Target, a PqqD family protein from unclassified Bacillota: MMQQLTLEMVIRRKKEISAADLGMEVAMLNEENGMYYALGEVGTRIWQLIENEVSIKTIVEQLLLEYEVEKDECEKDVFAFMDKMVASKLVYISNCI

Starting antibody Fv: VH: EVQLQQSGTVLARPGASVKMSCEASGYTFTRYPMHWLKKRPGQGLEWIGTINPRRGKTSYNQRFKGKAKLTAVTSTSTAYMELSSLTNEDSAVYYCTRILDPFWASGILKYWGQGTTLTVSS VL: DIQMTQTTSSLSASLGDRVTISCRASQDILSFLTWYQQKPDGTVKLLIYYANTLESGVPSRFSGSGSGTDYSLTISNLEQEDVANYFCQQGFRRPLTFGGGTKLEIK

Modelled complex:
């Protein structure tokens, strides 16, 4: 059951995820569910940004600096992406600092 | 509404070059890489390459390096493919396609142009 | 290059039937498998990606299955508008490669 994500929530990579650089994309294996995932350009950039624990707000702010996109659209897309990352058990989330 | 409008049918002679276009509308052009495909009669589709319009970065199928050149003009939201040194093997329908989502694998093709038919005759 | 094979080039079925279209990859593609529908007028529609994820707006009578090298598209309760060419595509490694397609007709 998915909780509603907020900008203040903090994202951290799960240590159990095996990842491989396929050149322009990153492929990941979640050993818990046996599923493979591949990240495109923007997804790979977000994966790099969460190398260390960061808030969703920080991710959005950084993407707005690097990509030509409206703030509302960027936030919507990042939330949708993070929902899938959490559902796929690729990241942890927490409410607080 | 996302639309990809491709340029019209081309009749060309061997040895010539042609440049075809793909005009995008209904979305932010620079956010989505665009792929180009070739379809010959009786054969499956072939991937030519992709362009990221934000910085013009390209990636090509090795089979099309030197044959195809992909460019994009962000001010008109238009992608282009130039085919050089034409032969009968280049006679095909060519598609531009936009990916589903720049966050996940870029090989999922959501929106397709109507195709441009190229006929090379001797 | 990864070869994608659809051994059945055409298939004929009746309205209301259930049909299955097969697609085989020459190596493990880790479920990075996409299905497309090309209507007779030439328009192409994304049906399924990641082997079994149904794209928004696609009728639930379409489903995908498979893993590794063997994949299938299943169409339940065939309707007249399902007359089309169905082809698979792998997105695991470049170059992207496509199956030859399976033309579905209603008899």
């Amino acid at each position: 059951m998915m909780q509603q994500l907020t900008l203040e929530m903090v994202i951290r990579r799960k240590k159990e995820i095996s990842a491989a650089d396929l050149g322009m994309e990153v492929a990941m294996l979640n050993e818990e569910n046996g599923m493979y995932y591949a990240l495109g350009e923007v997804g790979t950039r977000i994966w790099q940004l969460i190398e260390n624990e960061v808030s969703i707000k920080t991710i959005v702010e950084q993407l707005l600096l690097e990509y030509e996109v409206e703030k509302d659209e960027c936030e919507k897309d990042v939330f949708a992406f993070m929902d899938k990352m959490v559902a796929s058990k690729l990241v942890y989330i927490s409410n607080c600092i | 509404e996302v639309q990809l409008q491709q340029s019209g049918t081309v009749l060309a002679r061997p040895g010539a070059s042609v440049k075809m276009s793909c005009e995008a509308s209904g979305y932010t052009f620079t956010r989505y890489p665009m792929h180009w495909l070739k379809k010959r009669p009786g054969q499956g589709l072939e991937w030519i390459g992709t362009i990221n319009p934000r910085r013009g970065k390209t990636s090509y199928n090795q089979r099309f390096k030197g044959k195809a050149k992909l460019t994009a003009v962000t001010s008109t939201s238009t992608a282009y493919m130039e085919l050089s040194s034409l032969t009968n093997e280049d006679s095909a329908v060519y598609y531009c396609t936009r990916i589903l989502d720049p966050f996940w694998a870029s090989g999922i093709l959501k929106y397709w142009g109507q195709g441009t038919t190229l006929t090379v005759s001797s | 290059d990864i070869q994608m094979t659809q051994t059945t080039s055409s298939l004929s079925a009746s309205l209301g039937d259930r049909v299955t279209i097969s697609c085989r990859a020459s190596q493990d593609i880790l479920s990075f498998l996409t299905w497309y529908q090309q209507k007779p007028d030439g328009t192409v529609k994304l049906l399924i990606y990641y082997a079994n994820t149904l794209e928004s707006g696609v009728p639930s009578r379409f489903s995908g299955s498979g893993s590794g090298t063997d994949y299938s598209l299943t169409i339940s309760n065939l309707e007249q508008e399902d007359v089309a060419n169905y082809f698979c595509q792998q997105g695991f490694r470049r170059p992207l490669t496509f199956g030859g397609g399976t033309k579905l007709e209603i008899k």

The site combined a strand (Tyr36 to Leu39), a hydrophobic helical patch (Val42, Ile46, Phe81, Met85) and an acidic rim (Glu25, Glu41, Glu73, Asp77). Antibody residues are marked VH or VL and numbered sequentially along each chain; unmarked residues are the target's. All structures and binding outcomes here were computed, not measured.

Here's the takeaway for VH Ser106Leu in CDR-H3: predicted binding deteriorated. The serine had hydrogen-bonded to Glu25 through both backbone and side chain, and the variant could not be placed reliably. A bulky, greasy group probably suited that carboxylate poorly.

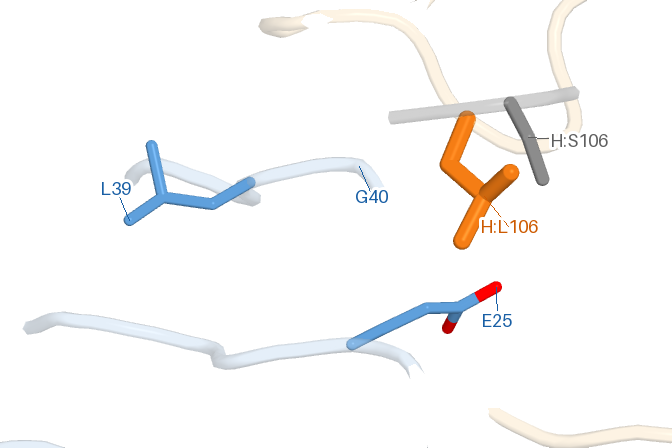
VH Ser106Leu, with the old side chain gray, the new one orange, and target Glu25, Leu39 and Gly40 blue. Each close-up shows one of several predicted models, with close polar atoms joined by dashes; the text counts only contacts that most of the models share.

After VH Arg54Gly and VL Leu30Glu, predicted binding fell sharply. The CDR-H2 arginine had paired with Glu41 and leaned on Tyr67, while the CDR-L1 leucine met Tyr36. No dependable pose emerged. Lost packing or extra negative charge near an acidic target could have been responsible.

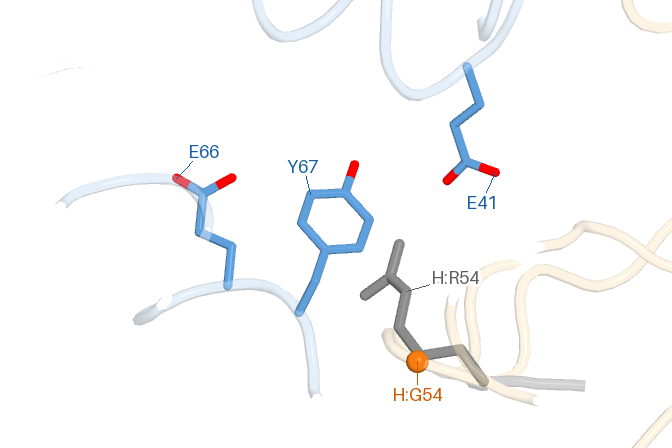
VH Arg54Gly beside target Glu41, Glu66 and Tyr67.

The next design combined VH Thr30Val, VH Trp104Lys and VL Tyr50Ile. Predicted verdict: strongly destabilizing for binding. The threonine and tyrosine had only grazed the target, but the CDR-H3 tryptophan had lain against Tyr37, Leu39, Phe81, Lys84 and Met85. Trading that broad ring for a charged chain was the likeliest cause, though the new geometry was uncertain.

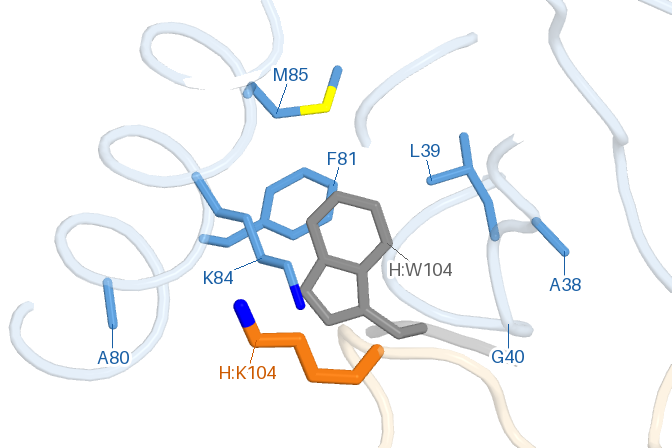
VH Trp104Lys, overlaid on the earlier pose, near target Leu39, Phe81, Lys84 and Met85.

The takeaway for VH Phe103Trp was much weaker predicted binding. This CDR-H3 phenylalanine had nestled among Val42, Gly43, Ile46, Asp77 and Phe81 while its backbone bonded to Gly40 and Gly43. The variant had no trustworthy pose; the larger indole may simply not have fitted.

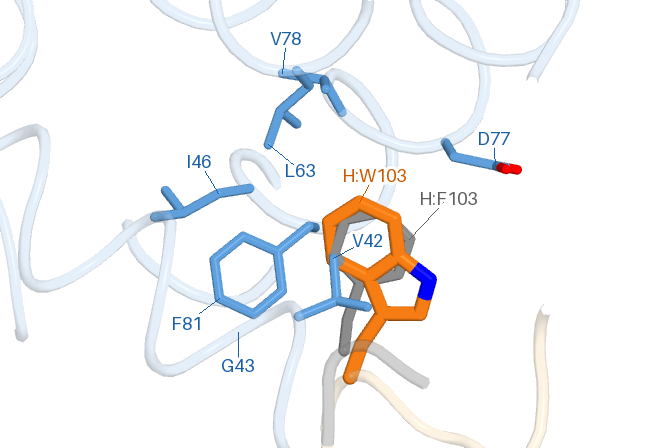
VH Phe103Trp among target Val42, Ile46, Asp77 and Phe81.

After VH Ala105Ser, predicted binding improved, and this design became the incumbent. Both residues rested on Ala38 and made a main-chain hydrogen bond with it, so those contacts did not explain the gain. A small hydroxyl plausibly suited the neighbourhood of Glu25.

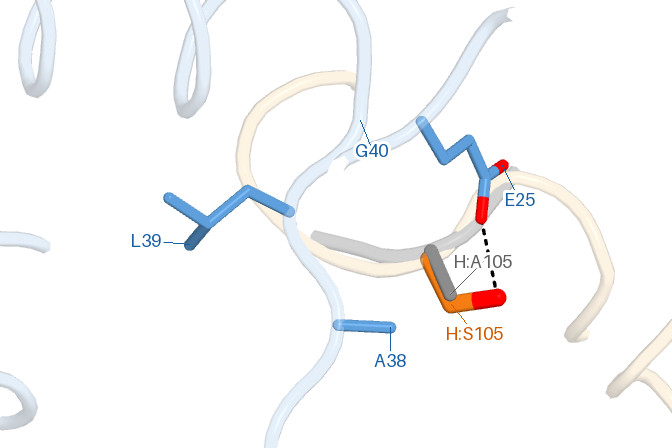
VH Ala105Ser beside target Glu25, Ala38 and Leu39.

For VH Thr28Ser, Thr30Val, Phe103Tyr and Ser105Val together, the computed verdict was strongly destabilizing. The two threonines had merely brushed Glu68, which put more suspicion on CDR-H3. Tyrosine may have pushed a hydroxyl into the hydrophobic pocket, or branched valine crowded Ala38, but there was no reliable structure to check.

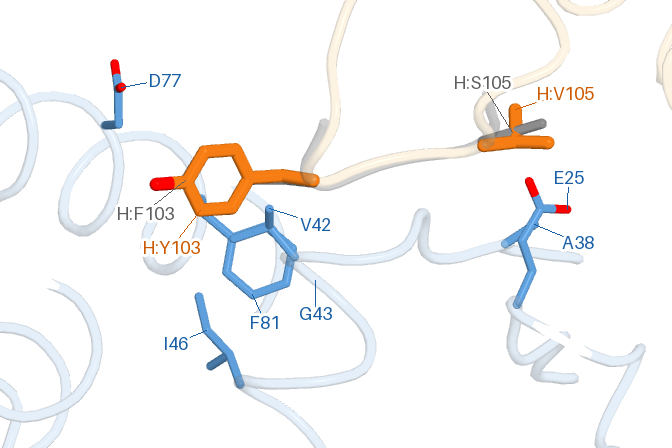
VH Phe103Tyr and Ser105Val with target Ala38, Val42, Ile46 and Phe81.

The takeaway for VH Phe103Val alone: predicted binding deteriorated badly. Its placement was unresolved, but valine was presumably too short to reach across Val42, Ile46 and Phe81 as the ring had.

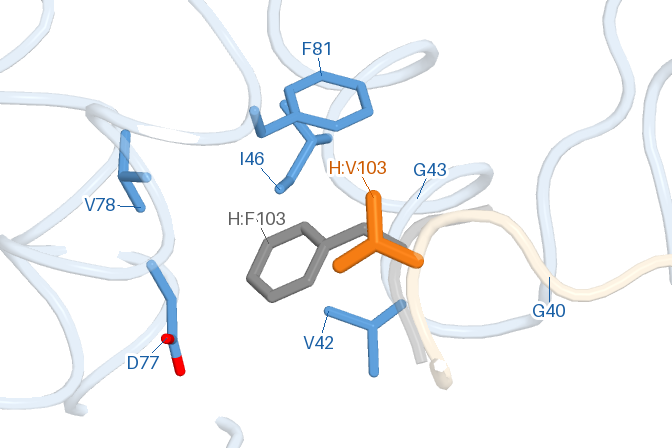
VH Phe103Val among target Val42, Ile46 and Phe81.

Binding after VH Arg54Tyr, Phe103Arg, Ser105Asp and Ser106Lys was predicted to be far weaker. The edits removed a salt bridge to Glu41, put a charge where phenylalanine had filled the pocket, and replaced both serines near Glu25, one with a like-charged acid. Any of these could have hurt, and no clear pose emerged.

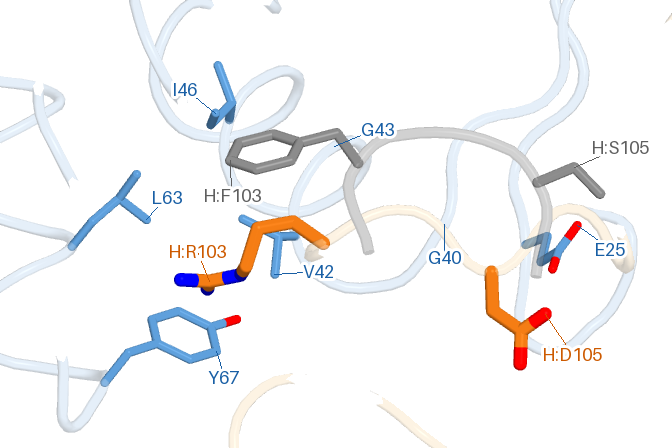
VH Phe103Arg and Ser105Asp, overlaid on the earlier pose, near target Glu25, Val42 and Ile46.

Next came VH Thr28Arg, Arg31Leu, Phe103Ile and Trp104Tyr. Modelled verdict: strongly destabilizing. VH Arg28 gained a salt bridge to Glu73, while VH Leu31 gave up bridges to Glu73 and Asp77 and lay against Tyr67 and Val69. The isoleucine missed Ile46 and Asp77, and the tyrosine kept only Phe81 and Lys84. VH Ser105 also lost its backbone bond to Ala38, and VL Phe32 left Tyr36 and Tyr37, suggesting a loosened grip on the strand.

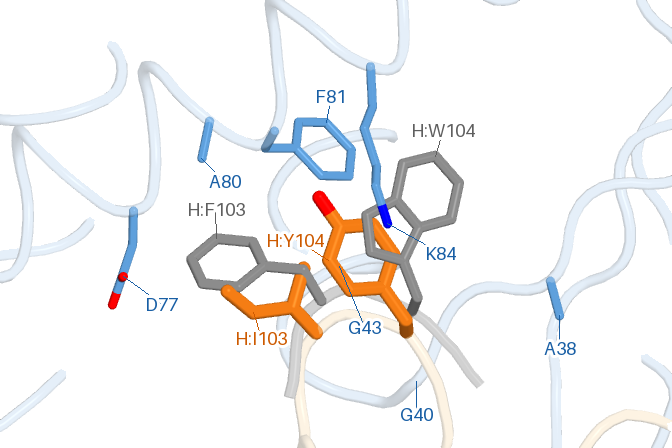
VH Phe103Ile and Trp104Tyr with target Ala38, Asp77, Phe81 and Lys84.

For VH Thr28Ile with Ser105Pro, the takeaway was a large predicted loss. The threonine had been peripheral, whereas the serine had paired with the backbone of Ala38. Proline lacks an amide hydrogen and restricts the loop, so it may have broken that pairing, although the variant's pose was uncertain.

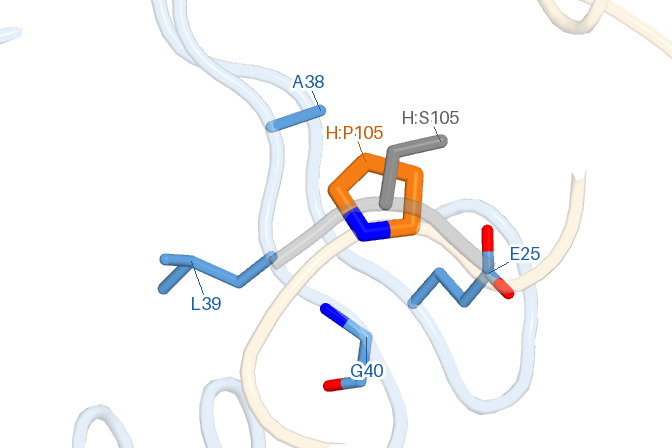
VH Ser105Pro beside target Glu25, Ala38 and Leu39.

After VH Arg31Phe and Arg54His, predicted binding improved, and both edits were carried forward. In CDR-H1, phenylalanine surrendered the bridges to Glu73 and Asp77 but added Val42 and Tyr67 to the existing Val69 contact. Histidine stayed against Tyr67 and exchanged the Glu41 bridge for a hydrogen bond to the Glu66 backbone. VL Tyr50 lost a bond to Ala38. Burying nonpolar surface may have outweighed salt bridges that competed with water.

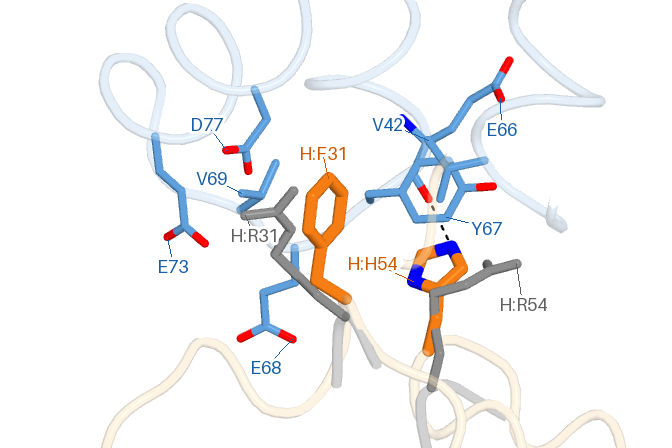
VH Arg31Phe and Arg54His with target Val42, Glu66, Tyr67, Val69 and Glu73.

The edits VH Asn52Ser, VH Lys57Glu, VH Gly107Asn and VL Phe32Tyr followed. Predicted verdict: stabilizing, making this the incumbent. VH Ser52 kept a hydrogen bond to Glu41, VH Asn107 made one to Glu25, and VL Arg94 gained a salt bridge with Glu25. Against that, VH Glu57 sat near like-charged Glu41, VL Tyr32 kept Ala38 but not Tyr37, and CDR-H3 lost a bond to Gly43 and two to Glu25. With such mixed changes, no single edit could be credited.

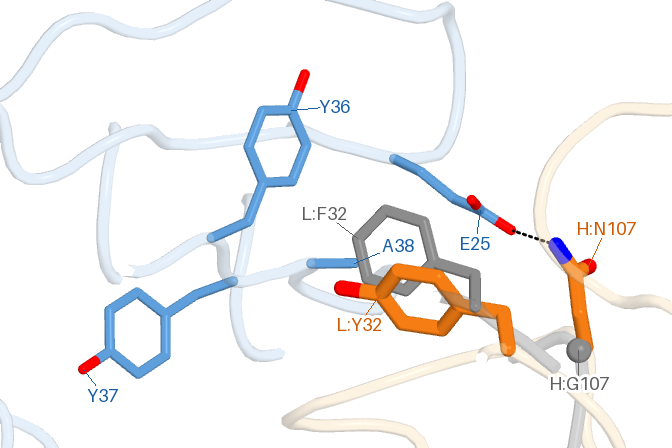
VL Phe32Tyr and VH Gly107Asn with target Glu25, Tyr36, Tyr37 and Ala38.

Here's the takeaway for VL Arg93Ser: predicted binding held steady, and the incumbent stayed. Neither residue at this CDR-L3 position made a lasting contact with the target.

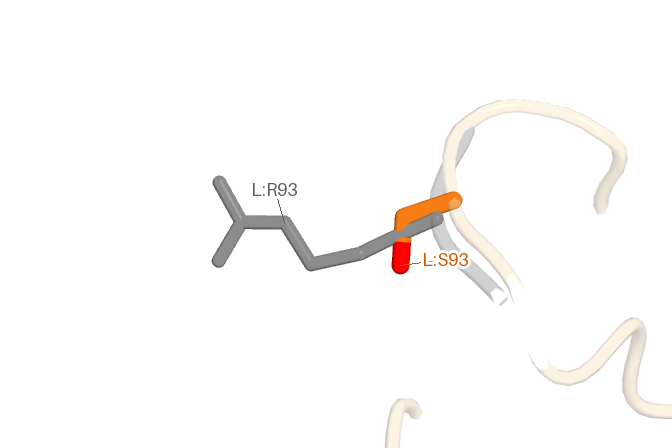
VL Arg93Ser, with no target residue close enough to draw.

Binding after VH Thr28Ser, Arg55Thr and Ile108Thr was predicted to improve, and all three were kept. VH Ser28 remained against Val69 but bonded to the Glu68 backbone instead of Glu73. VH Thr55 only skimmed Glu41, and VH position 108 had no stable contact before or after. Elsewhere, VH Pro33 gained packing on Met24 and VH Ser105 engaged Glu25 and Ala38 more fully, while VH Trp104 and VH Ser106 lost bonds to Gly40 and Glu25, respectively. The benefit may have come partly from the loops resettling.

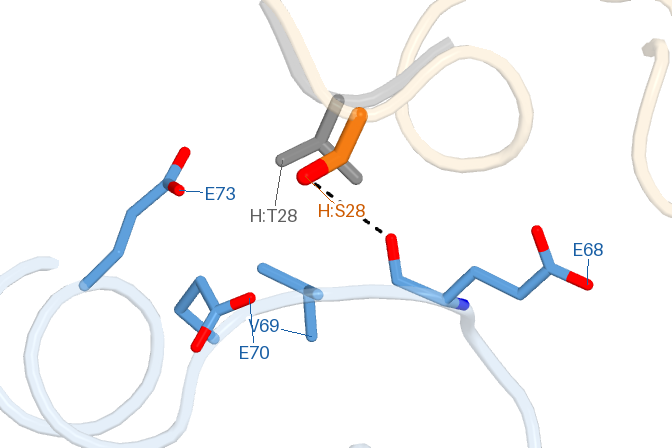
VH Thr28Ser beside target Glu68, Val69 and Glu73.

For VH Phe31Ser with Ser105Leu, the computed verdict was strongly destabilizing. Serine hardly reached the Val42 and Tyr67 surface that the ring had covered. Leucine preserved the packing and backbone bond at Ala38 but could not hydrogen-bond to Glu25. Contacts from VH Thr50 to Met24 and VL Arg94 to Gly23 also went. Either edit could have driven the loss.

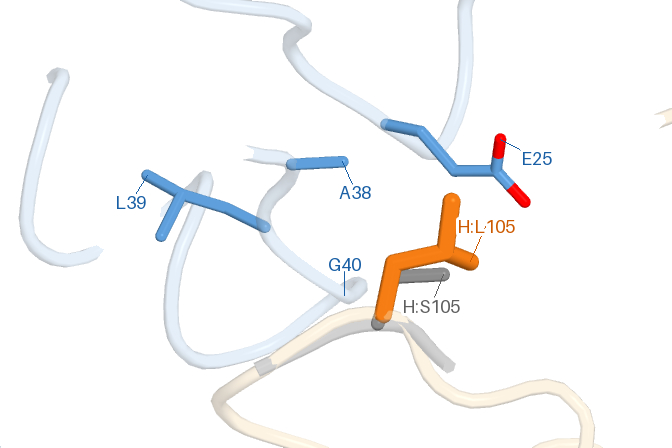
VH Ser105Leu beside target Glu25, Ala38 and Leu39.

The takeaway for VH Thr30Asn, Ser59Arg and Phe103Leu was comparable predicted binding, so none was adopted. Asparagine added a bond to the Glu66 backbone and contact with Tyr67, and arginine reached Gly23. Leucine lost Ile46 but held Gly40, Val42, Asp77 and Phe81. It may have been a passable pocket filler, or its companions may have offset a cost.

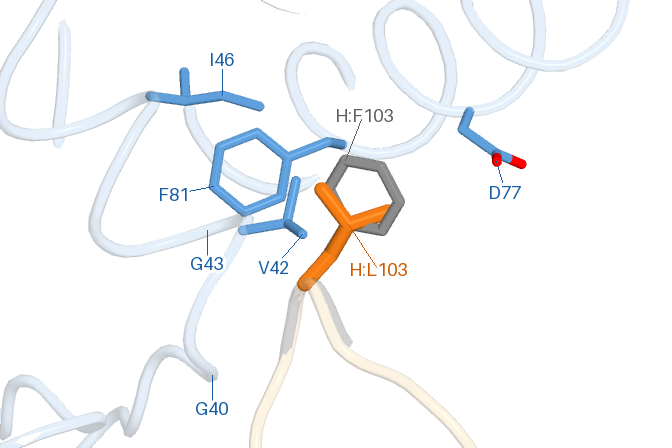
VH Phe103Leu among target Val42, Ile46, Asp77 and Phe81.

After the reversions VH Thr55Arg and Glu57Lys, predicted binding deteriorated. Arginine found no steady partner, and lysine lay against Met24 as glutamate had. The main losses were indirect: VH Ser28 to Glu68, VH Pro33 to Met24, and the packing of VH His54 on Glu66. Added positive charge was apparently no automatic benefit against this acidic surface.

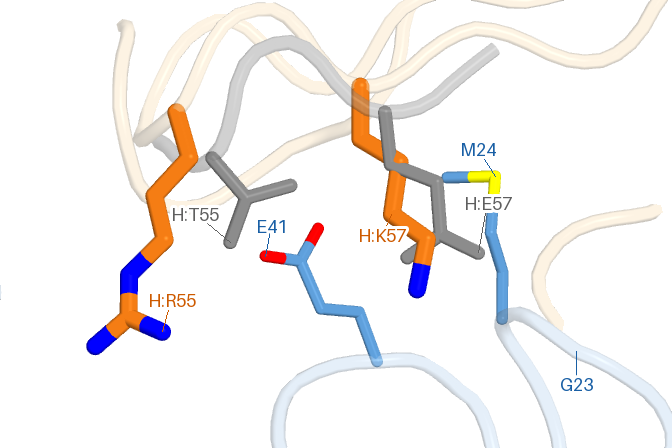
VH Glu57Lys and Thr55Arg with target Gly23, Met24 and Glu41.

Another design carried VH Ser28Thr, VH Ser52Arg, VL Leu30Val and VL Tyr32Ile. Predicted verdict: strongly destabilizing. Threonine bonded to Glu73 in place of Glu68, arginine bridged to Glu41 and pressed on Met24, valine retained Tyr36, and isoleucine met Ala38. Despite further new contacts elsewhere, VH Pro33 and VH Thr50 came off Met24, and VH His54 lost packing on Glu66. The long arginine may have displaced its neighbours, but the contacts did not clearly explain so large a drop.

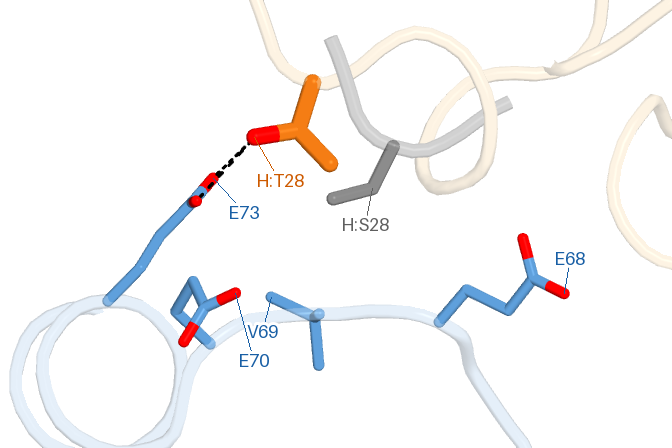
VH Ser28Thr beside target Glu68, Val69 and Glu73.

The best design was therefore the incumbent formed by adding VH Thr28Ser, Arg55Thr and Ile108Thr. It also carried VH Arg31Phe, Asn52Ser, Arg54His, Lys57Glu, Ala105Ser and Gly107Asn, plus VL Phe32Tyr. Its interface was modelled with confidence, and it was predicted to bind far better than the start.

Its sequence: VH: EVQLQQSGTVLARPGASVKMSCEASGYSFTFYPMHWLKKRPGQGLEWIGTISPHTGETSYNQRFKGKAKLTAVTSTSTAYMELSSLTNEDSAVYYCTRILDPFWSSNTLKYWGQGTTLTVSS VL: DIQMTQTTSSLSASLGDRVTISCRASQDILSYLTWYQQKPDGTVKLLIYYANTLESGVPSRFSGSGSGTDYSLTISNLEQEDVANYFCQQGFRRPLTFGGGTKLEIK

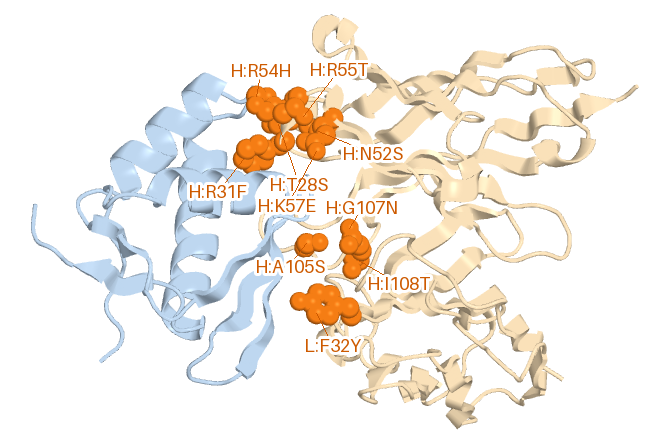
The whole final complex, with the target pale blue, the binder pale orange, and side chains that differ from the start as orange spheres.

For this target, the predictions favored a CDR-H3 whose backbone paired with Ala38 and the stretch from Gly40 to Gly43, with VH Phe103 in the hydrophobic pocket and VH Trp104 spread over Leu39, Phe81 and Met85. Small, polar VH Ser105 was the only individually isolated gain. Around that core, they favored an aromatic at VH 31 over Val42, Tyr67 and Val69, neutral hydrogen-bonding residues at VH 28, 30, 52 and 54, packing on Met24 and Tyr36, and VL Arg94 opposite Glu25.

They disfavored tryptophan or valine at VH 103 and leucine at VH 106. On the less direct evidence of combined edits, they also argued against replacing VH Trp104, putting bulk or proline at VH 105, and adding salt bridges at the expense of packing.